The starting design was a 124-residue nanobody directed at the small ribosomal subunit protein uS8 of Nitrosomonas eutropha.

Target sequence: MCMTDPIADMLTRIRNAQAAEKKEVKIPSSKLKKAILKILKDEGYIESYQEIVSDGKLSVDICLKYFNGGPVISSLTRISKPGLRRYSSRNNLPKVMHGLGIAIVSTSKGVMTERSARAGGVGGELLCIVA

Starting nanobody: QVQLVESGGGLVQPGGSLRLSCAASGFTFRHYHMNWVRQPPGKGLEWVSAIISYGGKTYYADSVEGRFTIIRDNDKKMVYLQMTSLKTEDTAVYYCARVQFVLKNGKLQLAAPEGQGTQVTVSS

Here is the predicted structure of the unmutated complex.
Amino acid sequence: MCMTDPIADMLTRIRNAQAAEKKEVKIPSSKLKKAILKILKDEGYIESYQEIVSDGKLSVDICLKYFNGGPVISSLTRISKPGLRRYSSRNNLPKVMHGLGIAIVSTSKGVMTERSARAGGVGGELLCIVA
Amino acid sequence: QVQLVESGGGLVQPGGSLRLSCAASGFTFRHYHMNWVRQPPGKGLEWVSAIISYGGKTYYADSVEGRFTIIRDNDKKMVYLQMTSLKTEDTAVYYCARVQFVLKNGKLQLAAPEGQGTQVTVSS
């Protein structure tokens, strides 16, 4: 029996690729993964991402970001999991250490940072923390 | 094995200065943002300052901004905390730690410190 968390899988592949100092990593595509990757790109954690066809299936090629010989992403933490969902109201959305990192939230208005969710007056499911 | 060894603590008078050091080993130091956290007597851990992995950008708690400076040396695998204008409220055990988030008791928090810490006592 295979326990599946596609978001945790993506984060692990990014983490492992950075530890090996790889330029790119490929993952299977999904709408939620692309929404998270858009935030990572816009917030400056990755250089880019592109949906491609690989071996007959849709994949995303993620171009990882490095600065002064080290990865820009220092920490990736999966928060809400299929077996243990984590939600927060707009008033309880976590702030990550004076802007040291971001929380990514799935809301009724879409996937966004905790700052955007707070400004938009919504709470949601806490997907992950990036620092 | 990860090791973080803090030093440089001591007894100082209010208004004094002190420089804490942290020697890191057992992990790829340049890949981690680092922070200082402190534990005042009878209280829980309190975040003090952070510095990003590739140098340059620093962050401070409001209570120490303007008085404390965090510095890192990736070649020597060292983190420093330069403290000036010390107050009695700064009395605590100071720890350096990697910036890592963990889920503990249903709450997101920074990973527990891994070193023994260094005591800073500010007393007249």

Residues are numbered sequentially along each chain, not by an antibody scheme. All structures, and the effect of every substitution, were computed rather than measured.

In the starting model, binder Phe101 lay against target Val96, Met97 and Ile129, while binder Leu103, Leu108 and Leu110 met target Arg86, Ile129 and Met97, respectively. Binder Trp47 covered target Met97 and His98, and binder His33, Tyr59 and Val99 gathered around target Leu100. Binder His31 and His33 made backbone hydrogen bonds to Ser74 in a target strand, binder Tyr54 rested on target Phe67 and Val72, and binder Arg30 formed a salt bridge with target Glu21.

## Round 1: Leu108→Lys

Binder Leu108, which lay against target Ile129, was changed to lysine. The calculation strongly disfavored this, and the starting sequence remained the working design. No reliable pose emerged, plausibly because a charged group is costly to bury against isoleucine.

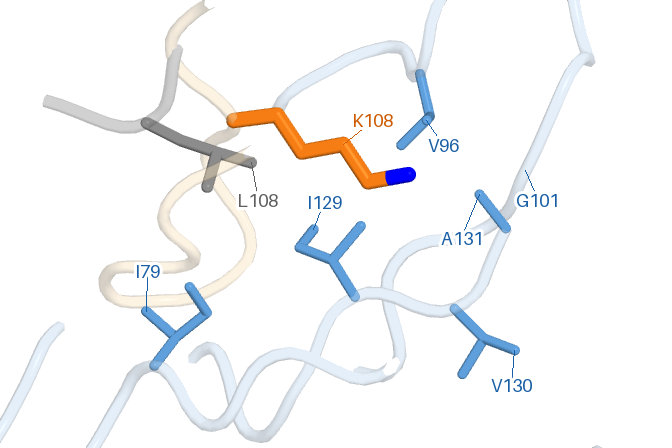
Leu108→Lys laid onto the earlier pose, with the old side chain gray, the new one orange, and target Ile79, Val96, Gly101, Ile129, Val130 and Ala131 blue. These views use one predicted model apiece and draw its polar contacts as dashes; only those that persist from model to model count as bonds in the text.

## Round 2: Ala112→Pro

Proline replaced binder Ala112, which had no persistent target contact. This was predicted to improve binding and was carried forward. Proline made no stable contact either, but binder Phe101 gained one with target Thr77. Stiffening of the binder loop may have helped indirectly.

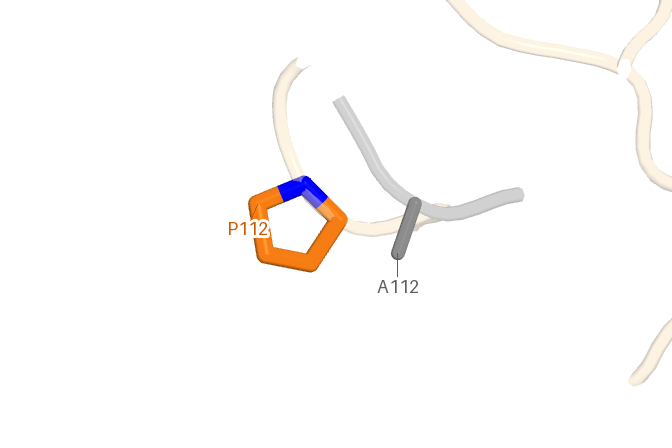
Ala112→Pro, with no target residue close enough to be drawn.

## Round 3: Tyr54→Asn

Binder Tyr54 contacted target Phe67 and Val72 and made a backbone hydrogen bond to Asn68. Asparagine was predicted to be harmful here and was not retained. It touched target Phe67 and Asn68 but lost Val72 and the hydrogen bond, suggesting that a larger side chain spanned this loop better.

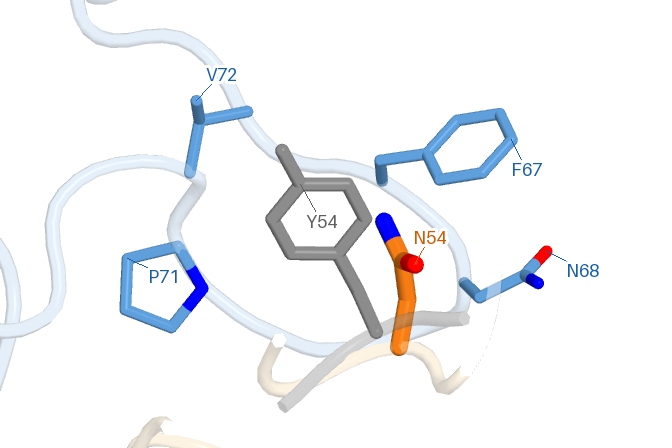
Tyr54→Asn beside target Phe67, Asn68, Pro71 and Val72.

## Round 4: Ser53→Gly

Binder Ser53, which grazed target Pro71, became glycine. The substitution was disfavored by the calculation, so serine stayed. Glycine had no lasting contact, and binder His31 lost its hydrogen bond and packing with target Glu21. Added flexibility may have loosened the neighboring binder loops.

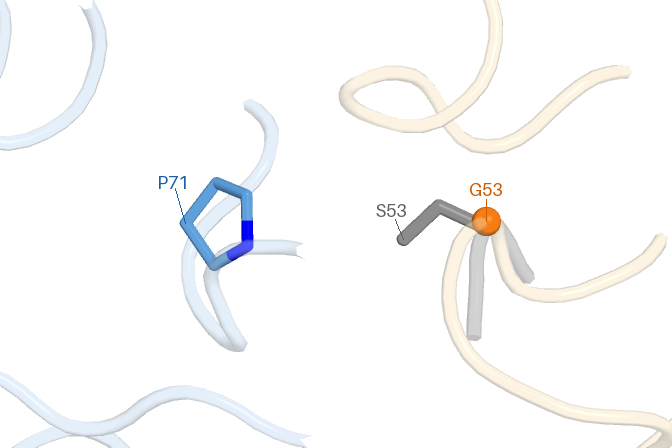
Ser53→Gly near target Pro71.

## Round 5: Gly106→Asp

Aspartate was placed at binder Gly106, previously in marginal contact with target Arg86. It was predicted to be harmless but offered no clear gain and was not adopted. A salt bridge to Arg86 formed, and binder His31 gained a backbone hydrogen bond to target Ser74. Lost contacts with target Glu21 and Thr77 may have offset these additions.

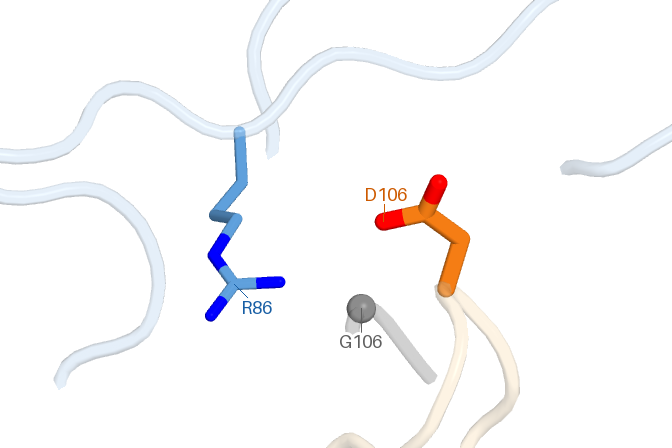
Gly106→Asp beside target Arg86.

## Round 6: Gln100→Phe

Binder Gln100 only brushed target Ser75. Its replacement by phenylalanine was predicted to impair binding and was discarded. The ring settled against Ser75 and contacts appeared elsewhere with target His98 and Leu100, but binder Val99 lost target Met97 and binder Phe101 lost target Thr77. The extra bulk probably shifted its neighbors.

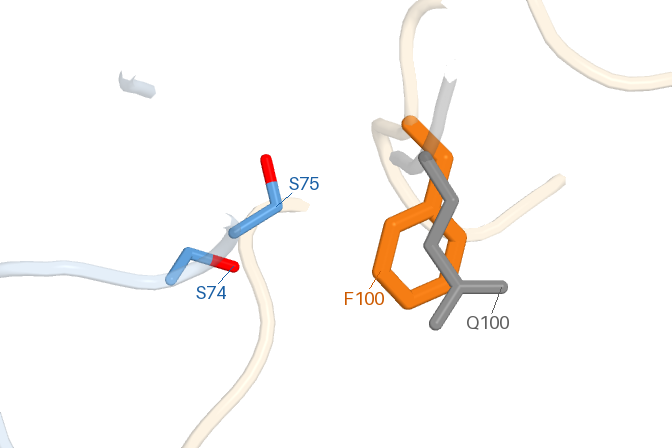
Gln100→Phe near target Ser74 and Ser75.

## Round 7: Tyr59→Val

Binder Tyr59, resting on target Gly99 and Leu100, was shortened to valine. This was predicted to be advantageous, and Val59 joined Pro112 in the working design. Valine contacted target His98 and Leu100. Among other shifts, binder His33 exchanged target Leu100 for Met97, binder Trp47 lost Met97, and binder His31 gained a backbone hydrogen bond to target Ser74. A compact nonpolar side chain may have let this target loop seat better.

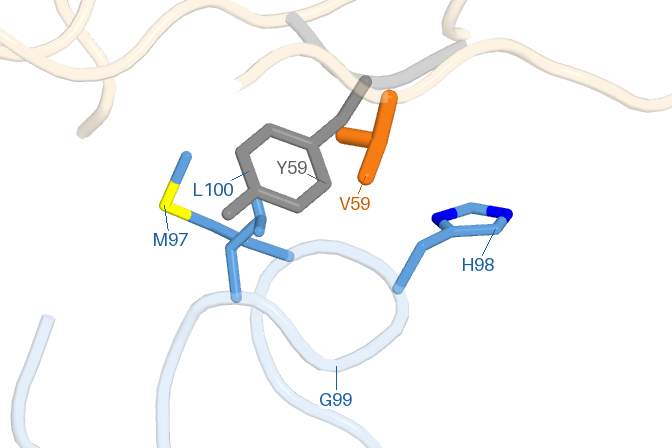
Tyr59→Val with target Met97, His98, Gly99 and Leu100.

## Round 8: Tyr54→Asn

Asparagine again replaced binder Tyr54, which still lay on target Phe67 and Val72, now with binder Val59 present. This time it was predicted to be severely damaging, and tyrosine was kept. Only the Phe67 contact survived, again suggesting that reaching Val72 mattered.

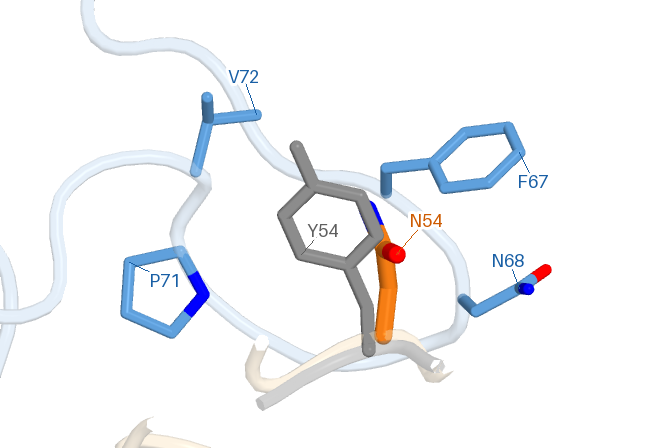
Tyr54→Asn among target Phe67, Asn68, Pro71 and Val72.

## Round 9: His33→Phe

Binder His33 touched target Ser74, Met97 and Ala131, with a backbone hydrogen bond to Ser74. Phenylalanine in its place was strongly disfavored by the calculation and was dropped. The hydrogen bond persisted, but the Met97 contact disappeared and binder Leu103 lost target Ile79. The site may suit histidine's smaller, polar ring, although these changes only partly explained so large an effect.

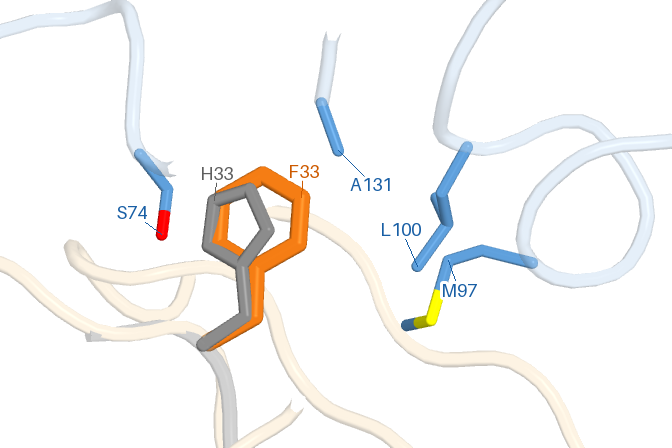
His33→Phe with target Ser74, Met97, Leu100 and Ala131.

## Round 10: Leu108→Tyr

Tyrosine replaced binder Leu108 at its contact with target Ile129. Binding was predicted to be greatly impaired, so leucine remained. Tyrosine still touched Ile129, leaving the result unexplained by contacts; its rigid ring may simply have fitted less well.

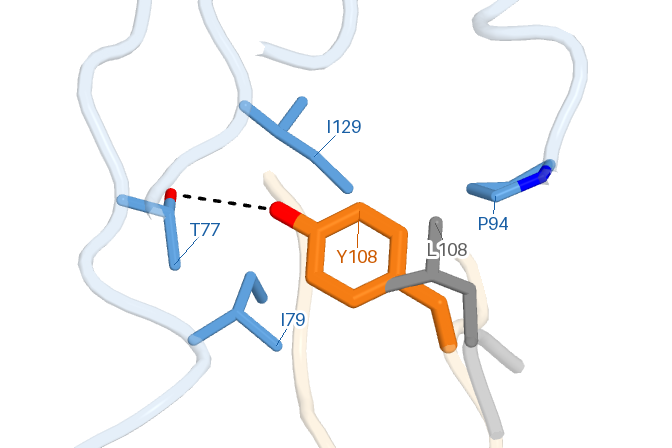
Leu108→Tyr near target Thr77, Ile79, Pro94 and Ile129.

## Round 11: Leu108→Gly

Glycine removed the side chain with which binder Leu108 met target Ile129. The substitution was predicted to be very harmful and was set aside. The complex could not be modelled with confidence. Taken with lysine and tyrosine, this suggested a need for a medium-sized aliphatic side chain.

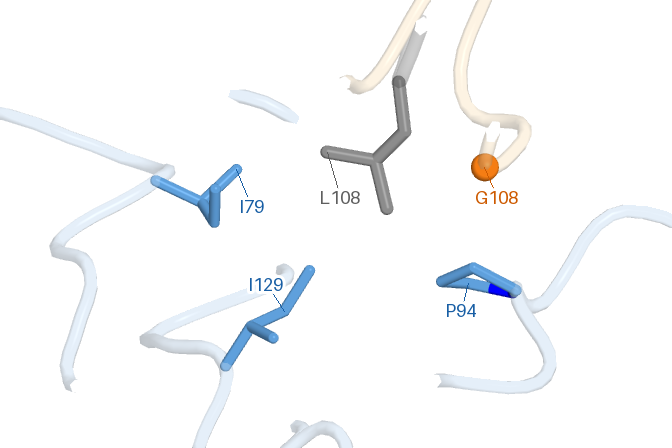
Leu108→Gly with target Ile79, Pro94 and Ile129.

## Round 12: Phe101→Met

Binder Phe101, nestled among target Ser75, Val96, Met97, Ile129 and Ala131, became methionine. The calculation heavily disfavored the change, and it was not kept. Methionine merely skimmed target Thr77 and Ile129, and binder Leu103 lost target Ile79. A flexible nonpolar chain apparently could not replace the broad ring.

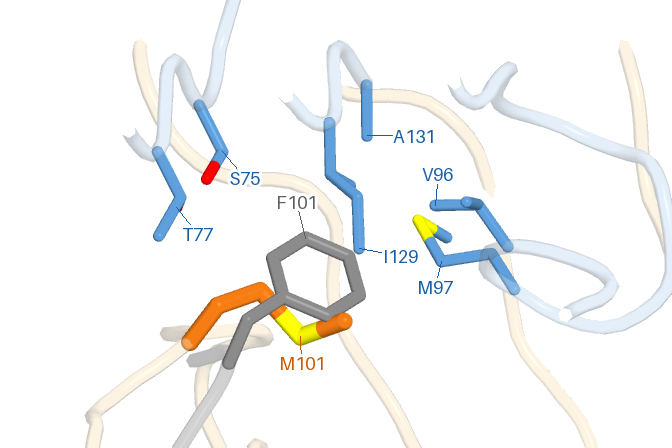
Phe101→Met among target Ser75, Thr77, Val96, Met97, Ile129 and Ala131.

## Round 13: Leu103→Ile

Binder Leu103, by now resting on target Ile79, was exchanged for isoleucine. This was predicted to be tolerated, with no clear benefit, and the working design was unchanged. The Ile79 contact persisted, as might be expected from a residue of similar size and chemistry.

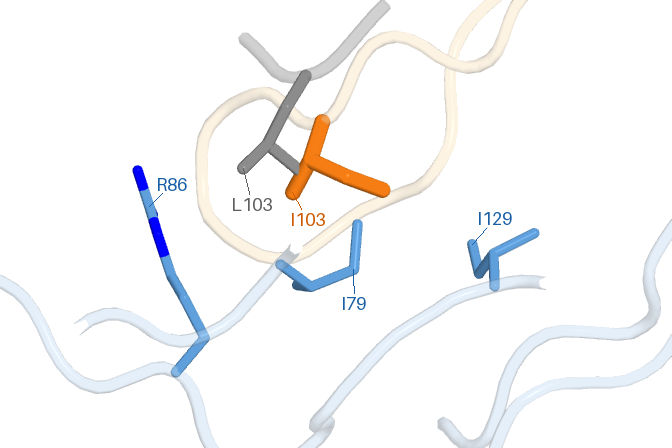
Leu103→Ile near target Ile79, Arg86 and Ile129.

## Round 14: Ser53→Asp

Binder Ser53 lightly touched target Pro71 and Ser74. Aspartate there was predicted to be highly damaging and was rejected. No dependable pose was obtained, perhaps because a charged group could not be accommodated so near the interface. Serine may offer small size and neutrality without glycine's flexibility.

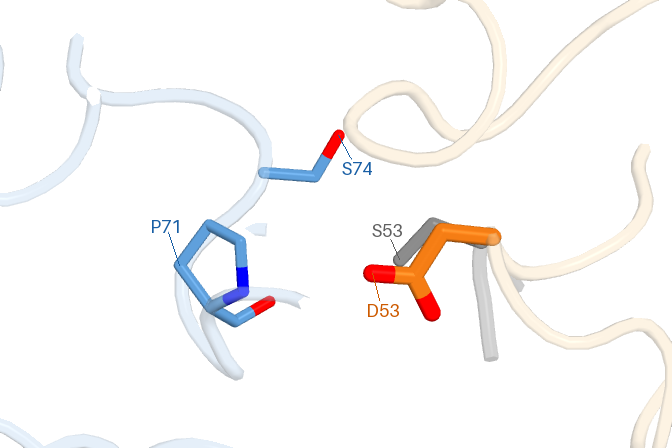
Ser53→Asp beside target Pro71 and Ser74.

## Round 15: Phe101→Thr

Threonine replaced binder Phe101 amid target Ser75, Val96, Met97, Ile129 and Ala131. It was predicted to impair binding severely, and phenylalanine was retained. The binder could no longer be placed reliably. As with methionine, the likely cause was loss of the ring that covered this largely nonpolar patch.

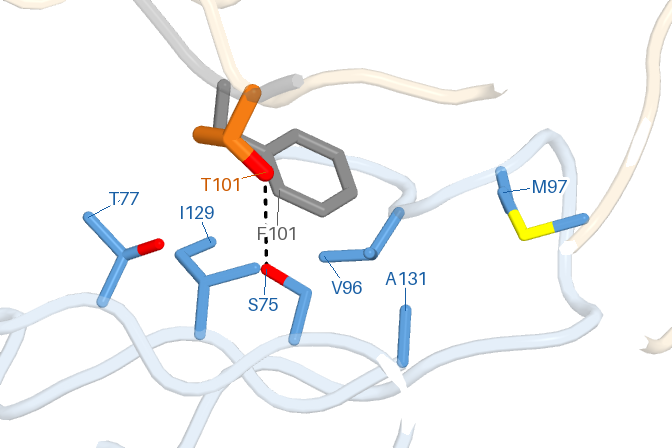
Phe101→Thr with target Ser75, Thr77, Val96, Met97, Ile129 and Ala131.

## Round 16: Gly106→Glu

Binder Gly106, at the fringe of target Arg86, became glutamate. The predicted effect was neutral, and glycine stayed. Glutamate made only a glancing contact with target Asn92. The similar results for both acids suggested a permissive position at the edge of the interface.

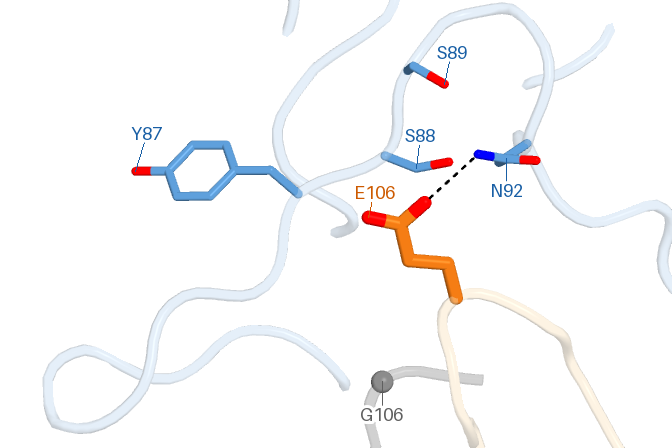
Gly106→Glu, with the old binder laid onto the new pose, near target Tyr87, Ser88, Ser89 and Asn92.

## Round 17: Leu103→Tyr

Tyrosine was substituted for binder Leu103, which contacted target Ile79. The calculation favored it, and it entered the working design. Tyrosine kept Ile79 and also reached target Arg86 and Leu126. Its longer, flat side chain probably covered strand surface that leucine and isoleucine left open.

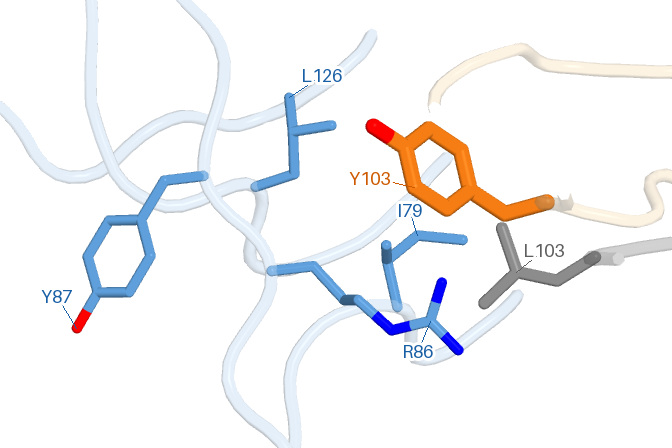
Leu103→Tyr with target Ile79, Arg86, Tyr87 and Leu126.

## The resulting design

The best design carried Tyr59→Val + Leu103→Tyr + Ala112→Pro. The calculation strongly favored it over the start, and its interface was predicted with confidence.

Final nanobody: QVQLVESGGGLVQPGGSLRLSCAASGFTFRHYHMNWVRQPPGKGLEWVSAIISYGGKTVYADSVEGRFTIIRDNDKKMVYLQMTSLKTEDTAVYYCARVQFVYKNGKLQLAPPEGQGTQVTVSS

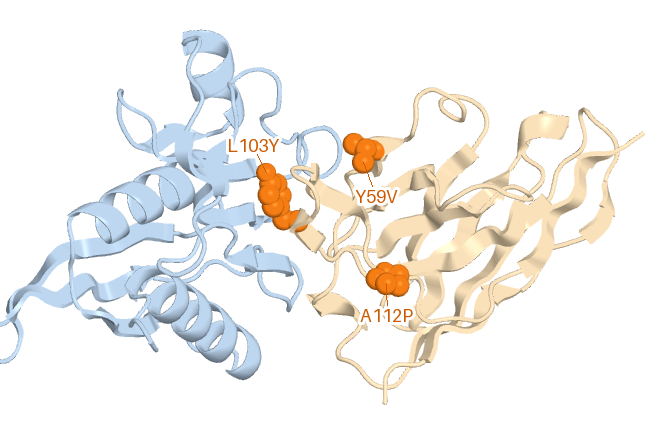
The final complex, with the target pale blue, the binder pale orange and the substituted side chains as orange spheres.

## What the predictions favored

The predictions favored closely fitted nonpolar side chains around target Ile129: phenylalanine at binder position 101 and leucine at 108, which in the final model also reached target Pro94. They preferred binder His33 against target Ser74, Met97 and Ala131, binder Tyr54 across target Phe67 and Val72, and small, neutral serine at binder position 53. The salt bridge from binder Arg30 to target Glu21 appeared in both starting and final models, but position 30 was never varied.

Predicted gains came from compact Val59 beside target His98 and Leu100, aromatic Tyr103 across target Ile79, Arg86 and Leu126, and Pro112 outside the binder's contact surface. Acidic residues at binder position 106 added nothing clear, even with a salt bridge. The binder changes to avoid, by these calculations, were lysine, tyrosine or glycine at 108, aspartate or glycine at 53, loss of the ring at 54 or 101, and phenylalanine at 33 or 100.